The target was inositol monophosphatase from Enterobacteriaceae.

Target sequence: MIDAHDFTRWVRTQDTRLAPILQGLFDLYIRGRDNRARTTKPENADTLYFTVDDCYRVDFTPHGLALHCLTPHGESLLAYYDSPVSVFAAMLAHRTAGGCASLSEYTAEFNRLSAIFSQEWQRVTGYQP

Starting minibinder: SPLTLTDIEEIASEAVKNGLSKSEAVQKAVRQFKKHNPEFANPEELEEFLRSILRFYLKFVPN

The predicted pose of the binder on its target:
């Protein structure tokens, strides 16, 4: 799980002019973690869900959008979020927490993941952008 | 002072509410960001990133 210290260290290795954007994404991720602390984790075998890049799973739950990280050993709940924008922001923050070489690399990863996310969101919800 | 992600998303959302197209809303928000963050050394690369974020955000804002 990403914590604020690790994210702040990662931001300092990037172009500092990115800080307002990257901090905004991380604040959304942290808000989701706070929601997790205030809600019970339900067990639900029939949850509507989708996956992104075989690395993340998003479940539609009564407590919000549950973001999971997928590993060979199983799935790990990261947090709950209240909108598609906030859960995607958290996903991107988690994906890029190890850092990117440049803003261009970060933008490419954003575009790749957002295309998958949008397609999967549309498929499961019927929402057309 | 510099604009945050929330600030530019709010500018874009308000522009759509005021009748601008989503493309025009993105352009307006990007111009506001550049105006309030003039020290950025590579504005073209940042501009493409901001456009990507704003286009994604506006997919989930009703027309």
């Amino acid at each position: 799980m990403i914590d604020a210290h690790d994210f702040t260290r990662w931001v300092r290795t990037q172009d500092t002019r990115l800080a307002p954007i990257l901090q905004g994404l991380f604040d959304l991720y942290i808000r989701g973690r706070d929601n997790r602390a205030r809600t019970t984790k339900p067990e639900n075998a029939d949850t509507l869900y989708f996956t992104v890049d075989d690395c993340y799973r998003v479940d539609f739950t009564p407590h919000g959008l549950a973001l999971h990280c997928l590993t060979p050993h199983g799935e790990s709940l990261l947090a709950y979020y209240d909108s598609p924008v906030s859960v995607f922001a958290a996903m991107l923050a988690h994906r890029t927490a190890g850092g990117c070489a440049s803003l261009s690399e970060y933008t490419a990863e954003f575009n790749r993941l957002s295309a998958i996310f949008s397609q999967e969101w549309q498929r499961v919800t019927g929402y057309q952008p | 002072s510099p604009l945050t992600l929330t600030d530019i998303e709010e500018i874009a959302s308000e522009a759509v509410k005021n009748g601008l197209s989503k493309s025009e809303a993105v352009q307006k928000a990007v111009r506001q960001f550049k105006k309030h963050n003039p020290e950025f050394a590579n504005p073209e690369e940042l501009e493409e990133f901001l456009r990507s974020i704003l286009r994604f955000y506006l997919k989930f804002v009703p027309n």

Every structure and outcome here was computed, with each verdict resting on a score of the predicted interface and none on an experiment.

The first mutant was F49Y, in the binder's third helix, where F49 sat against target residues I21, L103, Y106, T107 and F110. It came out behind the starting design in the prediction. The model could not place the mutant with confidence, so there were no new contacts to inspect. Tyrosine adds only a hydroxyl, but that polar group may have been costly to bury in such hydrophobic surroundings.

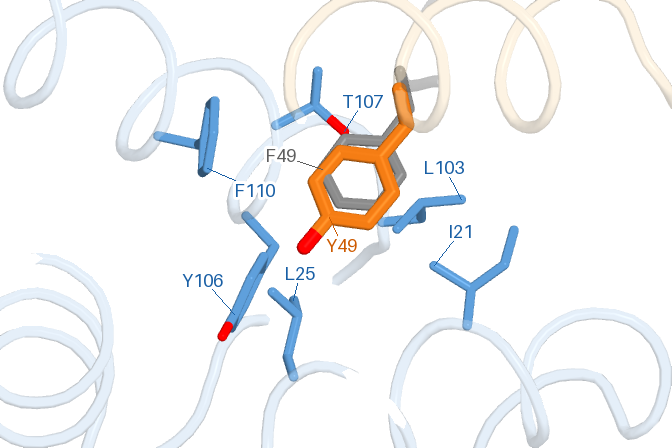
F49Y near target I21, L25, L103, Y106, T107 and F110, with the old side chain gray, the new one orange and target residues blue. Here and below, any dashes link polar atoms that lie close in one sampled model; a bond that most other predictions lack is treated as absent in the text.

Two turns along the same helix, F56L replaced a ring that touched the target's V85, F88, F110, S114 and F117. This substitution was predicted to impair binding, and no reliable arrangement of the complex emerged. Leucine is hydrophobic too, which suggests that the size or flat shape of phenylalanine mattered among these aromatic neighbors.

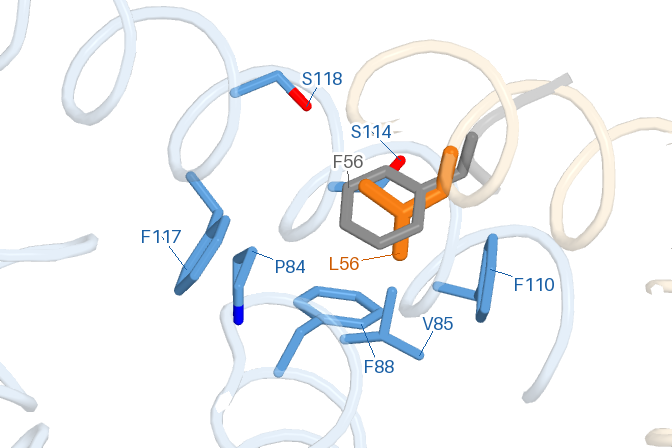
F56L among target residues including V85, F88, F110, S114 and F117.

I53Y changed the residue midway between those phenylalanines, an isoleucine that rested on target F110. The mutant was far superior by the score and became the baseline, the design on which further mutants were built and judged. Y53 kept F110 and also reached target L25, while binder F33 gained target I21 and binder L46 loosened its hold on target L103. The longer side chain probably helped by bridging two target helices.

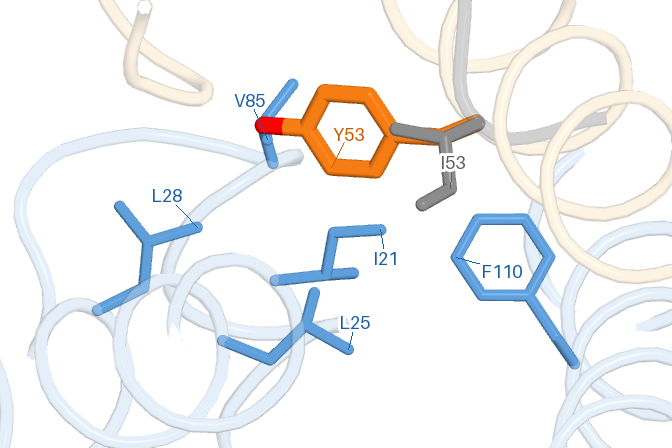
I53Y beside target I21, L25, L28, V85 and F110.

Next door, S52T altered a serine that lay against target F110 and hydrogen-bonded to target N111. The result was a poorer predicted binder. Threonine touched the target's T107 and F110 but made no hydrogen bond to N111, and binder F40 and A41 picked up target P20 and R17, respectively. The extra methyl group may have kept the hydroxyl from pointing toward its old partner.

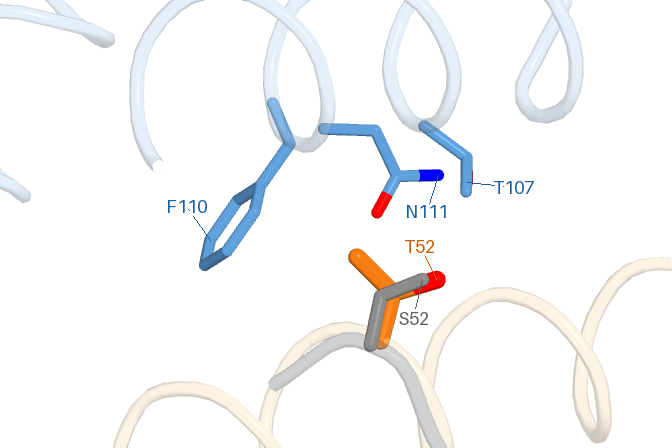
S52T with target T107, F110 and N111.

E45A+K59V changed polar residues toward opposite ends of the third helix. E45 had touched target L103 and S104, hydrogen-bonding to the latter. K59 had hydrogen-bonded to target S118, leaned on P129 and made a backbone hydrogen bond to Y127. The pair was predicted to be damaging. A45 had no stable partner, and V59 met target S118 and Q122 without either hydrogen bond. Other contacts shifted too, with binder F49 losing target L103. Lost polar anchors are a plausible cause, though neither substitution could be blamed alone.

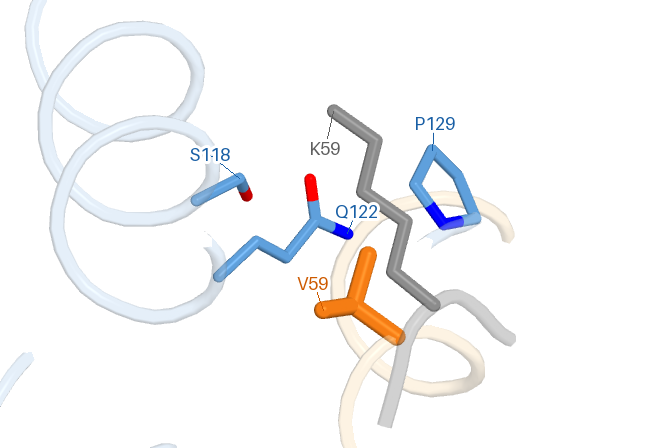
K59V with target S118, Q122 and P129.

S52L returned to the serine that touched target F110 and bonded to N111. It was inferior to the baseline by the score. Leucine made contact with target T107, F110 and N111, but its side chain cannot form a hydrogen bond. As with threonine, extra packing apparently did not repay the loss of that bond.

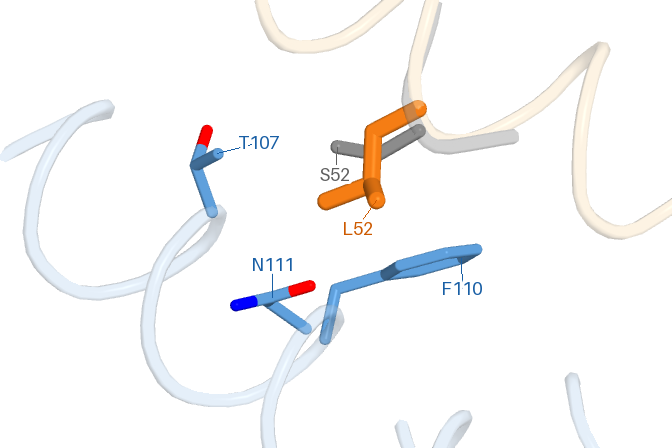
S52L next to target T107, F110 and N111.

In the loop before the third helix, E39G removed the side chain of a residue that made a backbone hydrogen bond to target R17. The substitution was predicted to be tolerated, with about the same score, and was not carried forward. Glycine kept the bond, and binder L46 gained target L18. An interaction made through the backbone presumably had little need of the glutamate side chain.

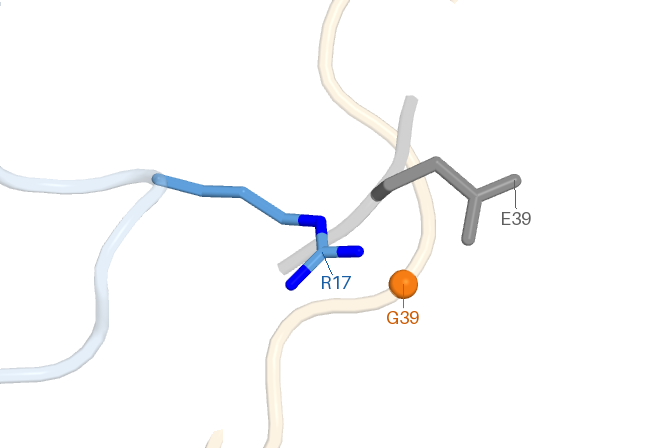
E39G beside target R17.

F49S put a small polar residue in place of the ring that, in this baseline, contacted target I21, L25, L103 and Y106. It fell far behind in the prediction, and the model found no trustworthy placement for it. Serine would probably leave much of this hydrophobic patch uncovered while bringing a hydroxyl into it.

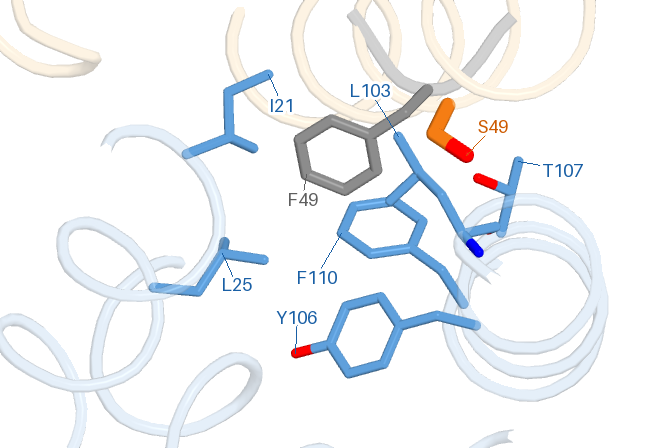
F49S laid onto the earlier design's pose, with target I21, L25, L103, Y106, T107 and F110.

E39Q+F49L combined changes at the loop residue bonded to target R17 and the ring lying across target I21, L25, L103 and Y106. Together they were predicted to impair binding. Q39 only grazed R17, while L49 touched target I21, Y106, T107 and F110, and binder L46 and K59 added some packing. Leucine may have been an incomplete substitute for the ring, but its effect could not be separated from that of the loop substitution.

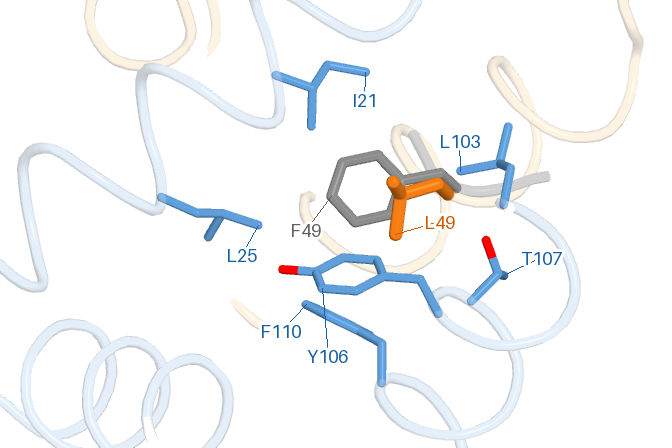
F49L among target I21, L25, L103, Y106, T107 and F110.

S52I+F60V replaced both the serine bonded to target N111 and a phenylalanine at the end of the third helix, which nestled against target P84, V85, F117 and W121. This was a much poorer predicted binder, with no dependable model of its contacts. Isoleucine cannot supply serine's hydrogen bond, and valine is much smaller than phenylalanine, so either or both could have been responsible.

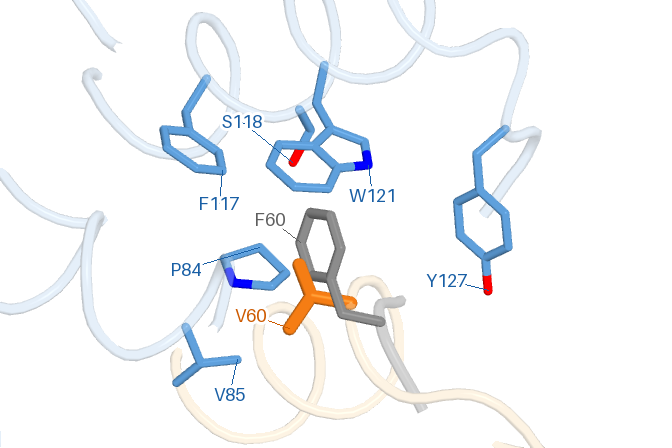
F60V laid onto the earlier design's pose, near target residues including P84, V85, F117 and W121.

On the binder's second helix, F33K exchanged a ring touching target I21 for a lysine. The prediction put it far behind the baseline and left its position on the target uncertain. A charged group is a poor partner for isoleucine. The ring may also have supported the binder's own fold, although the interface contacts could not show that.

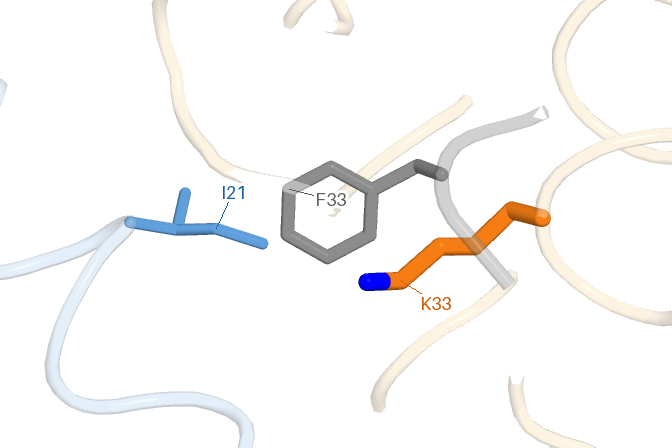
F33K beside target I21.

N42S+V61N changed two loop residues. N42 had no lasting contact with the target, and V61 only brushed target Y127. The mutant was far inferior by the score. S42 likewise found no steady partner and N61 skimmed target V85, but binder K59 lost its backbone hydrogen bond to target Y127, and binder F60 lost V85. The end of the helix may have been unsettled, though the substituted residues' own contacts did not explain so large a drop.

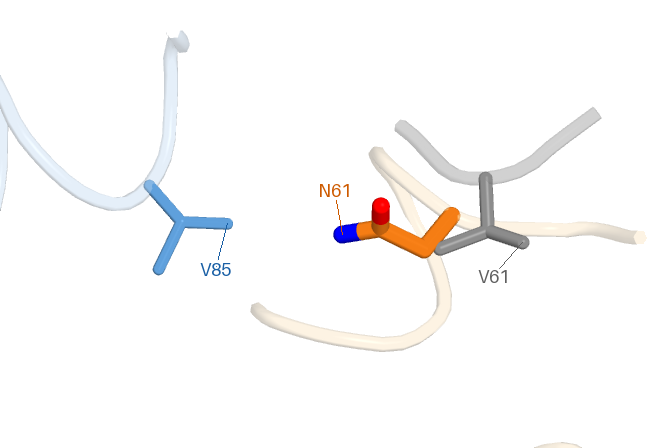
V61N near target V85.

F60L changed only the ring that met target P84, V85, F117 and W121. It was predicted to impair binding severely. Leucine kept P84, F117 and W121 but no longer reached V85. Binder F56 also lost V85, binder L5 lost target G24, and the backbone bond from K59 to target Y127 disappeared. The full ring seems to have helped seat its neighbors as well as filling its own site.

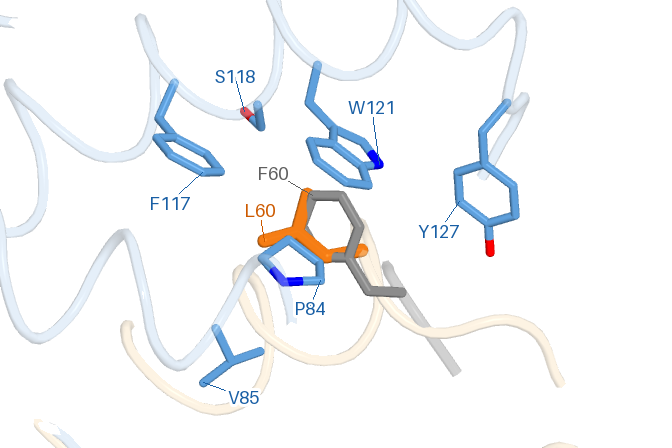
F60L with target P84, V85, F117, S118, W121 and Y127.

F56R introduced a charge at the position surrounded by target V85, F88, F110, S114 and F117. The mutant was a far poorer predicted binder, and the model could not settle on how it docked. This largely nonpolar pocket probably offered little to compensate for stripping water from arginine. Taken with F56L, the result pointed to a need for both hydrophobicity and a matching shape.

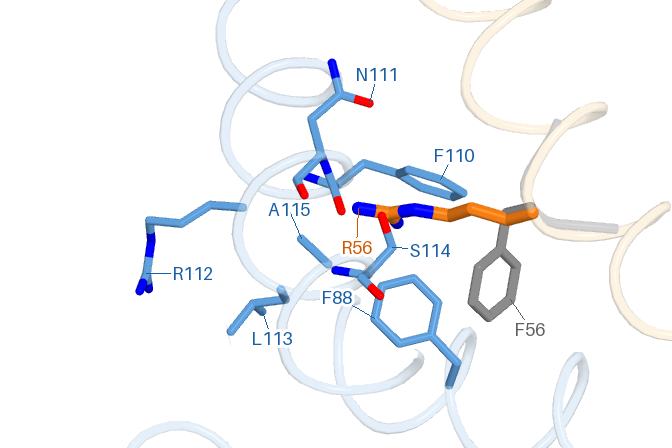
F56R laid onto the earlier design's pose, with target residues including F88, F110, N111 and S114.

L46V+K59F shortened a leucine that lightly touched target I21 and L103, and replaced the lysine that hydrogen-bonded to target S118 and Y127 and lay against P129. The pair came out far ahead in the prediction and became the new baseline. V46 packed against L103. F59 gave up the S118 hydrogen bond but spread across target S118, Q122, Y127 and P129, keeping the backbone bond to Y127. A broad ring plausibly covered this surface better than lysine or the earlier valine, although no mutant separated its contribution from that of V46.

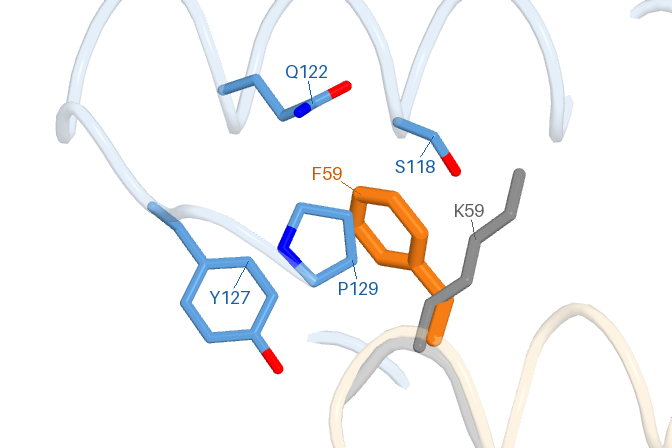
K59F with target S118, Q122, Y127 and P129.

F59W enlarged the ring now lying on target S118, Q122, Y127 and P129. The score was essentially unchanged, so phenylalanine stayed. Tryptophan preserved those contacts and the backbone bond, and added target W121. Phenylalanine may already have covered most of the useful surface.

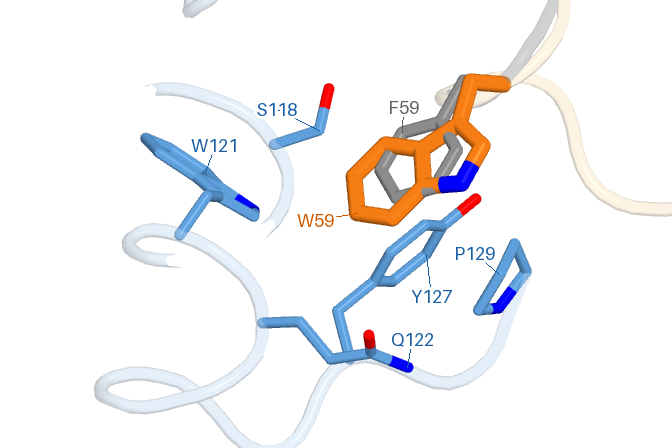
F59W with the old binder laid onto the new pose, near target S118, W121, Q122, Y127 and P129.

N42D placed a negative charge at a loop position with no consistent target partner. It was predicted to be neutral, and the baseline stood. Aspartate made no steady contact either, as might be expected of a position away from the interface.

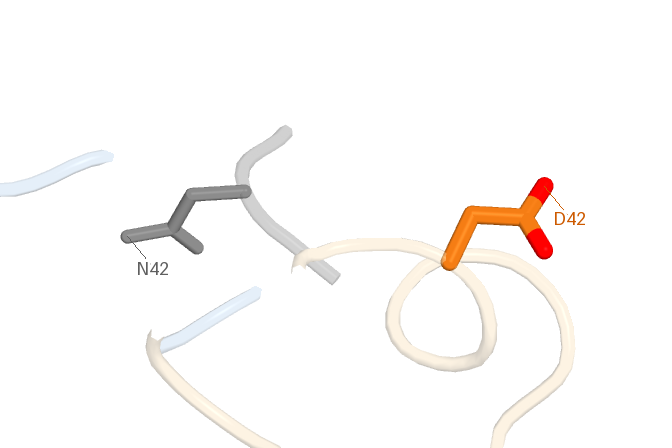
N42D with the old binder laid onto the new pose and no target residue close enough to draw.

Y53I restored the starting residue at a position where tyrosine, in the current baseline, touched only target F110. The reversal was predicted to improve binding and was kept. Isoleucine now reached both L25 and F110 on the target. Binder L5 and I8 gained target I21 and binder F33 gained target L18, while binder F49 lost F110. In both comparisons at position 53, the favored residue was the one that reached L25. With V46 and F59 present, the binder may have sat differently enough for the smaller side chain to do so.

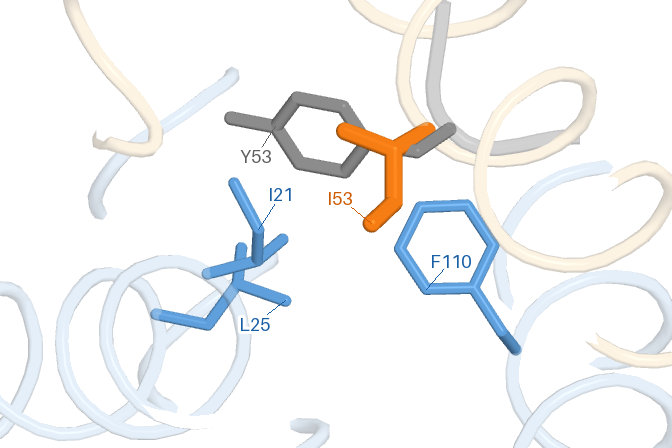
Y53I with the old binder laid onto the new pose, beside target I21, L25 and F110.

That mutant was the best design overall. It differed from the start only by L46V+K59F, was far superior to it by the score, and had a confidently predicted interface.

Final sequence: SPLTLTDIEEIASEAVKNGLSKSEAVQKAVRQFKKHNPEFANPEEVEEFLRSILRFYLFFVPN

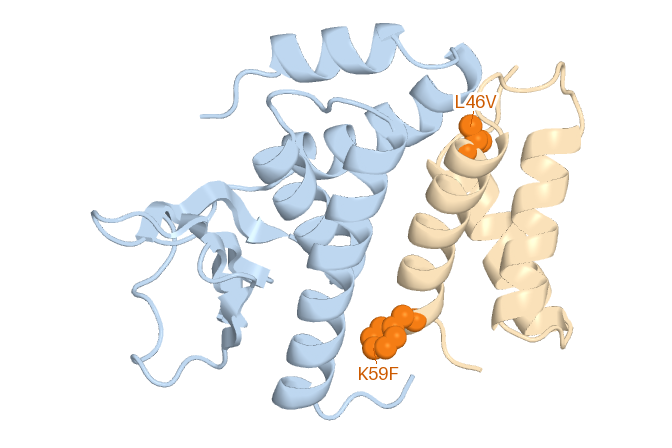
The whole final complex, with the target pale blue, the binder pale orange and side chains that differ from the start shown as orange spheres.

Against this target, the predictions favored a helix with a broad hydrophobic face built around three phenylalanines. In the final model, binder F49 covered target L18, I21, L22, L103 and Y106, binder F56 sat among target V85, F88, F110, S114 and F117, and binder F60 met target P84, V85, F117 and W121. From the second helix, F33 extended that face onto target L18 and I21. Position 53 did best with a side chain that spanned target L25 and F110, and whether tyrosine or isoleucine did so depended on the rest of the binder.

Around that core, the predictions favored an aromatic residue at binder position 59, alongside valine at 46, with backbone hydrogen bonds to target Y127 intact. They also favored a small serine at 52 bonded to target N111, and the best design retained E45 bonded to target S104. Binder loop positions 39 and 42 accepted glycine and aspartate, respectively, without benefit. The changes to avoid were smaller, more polar or charged replacements for the core phenylalanines, extra bulk at 52, and substitutions that loosened the end of the third helix from target V85 and Y127.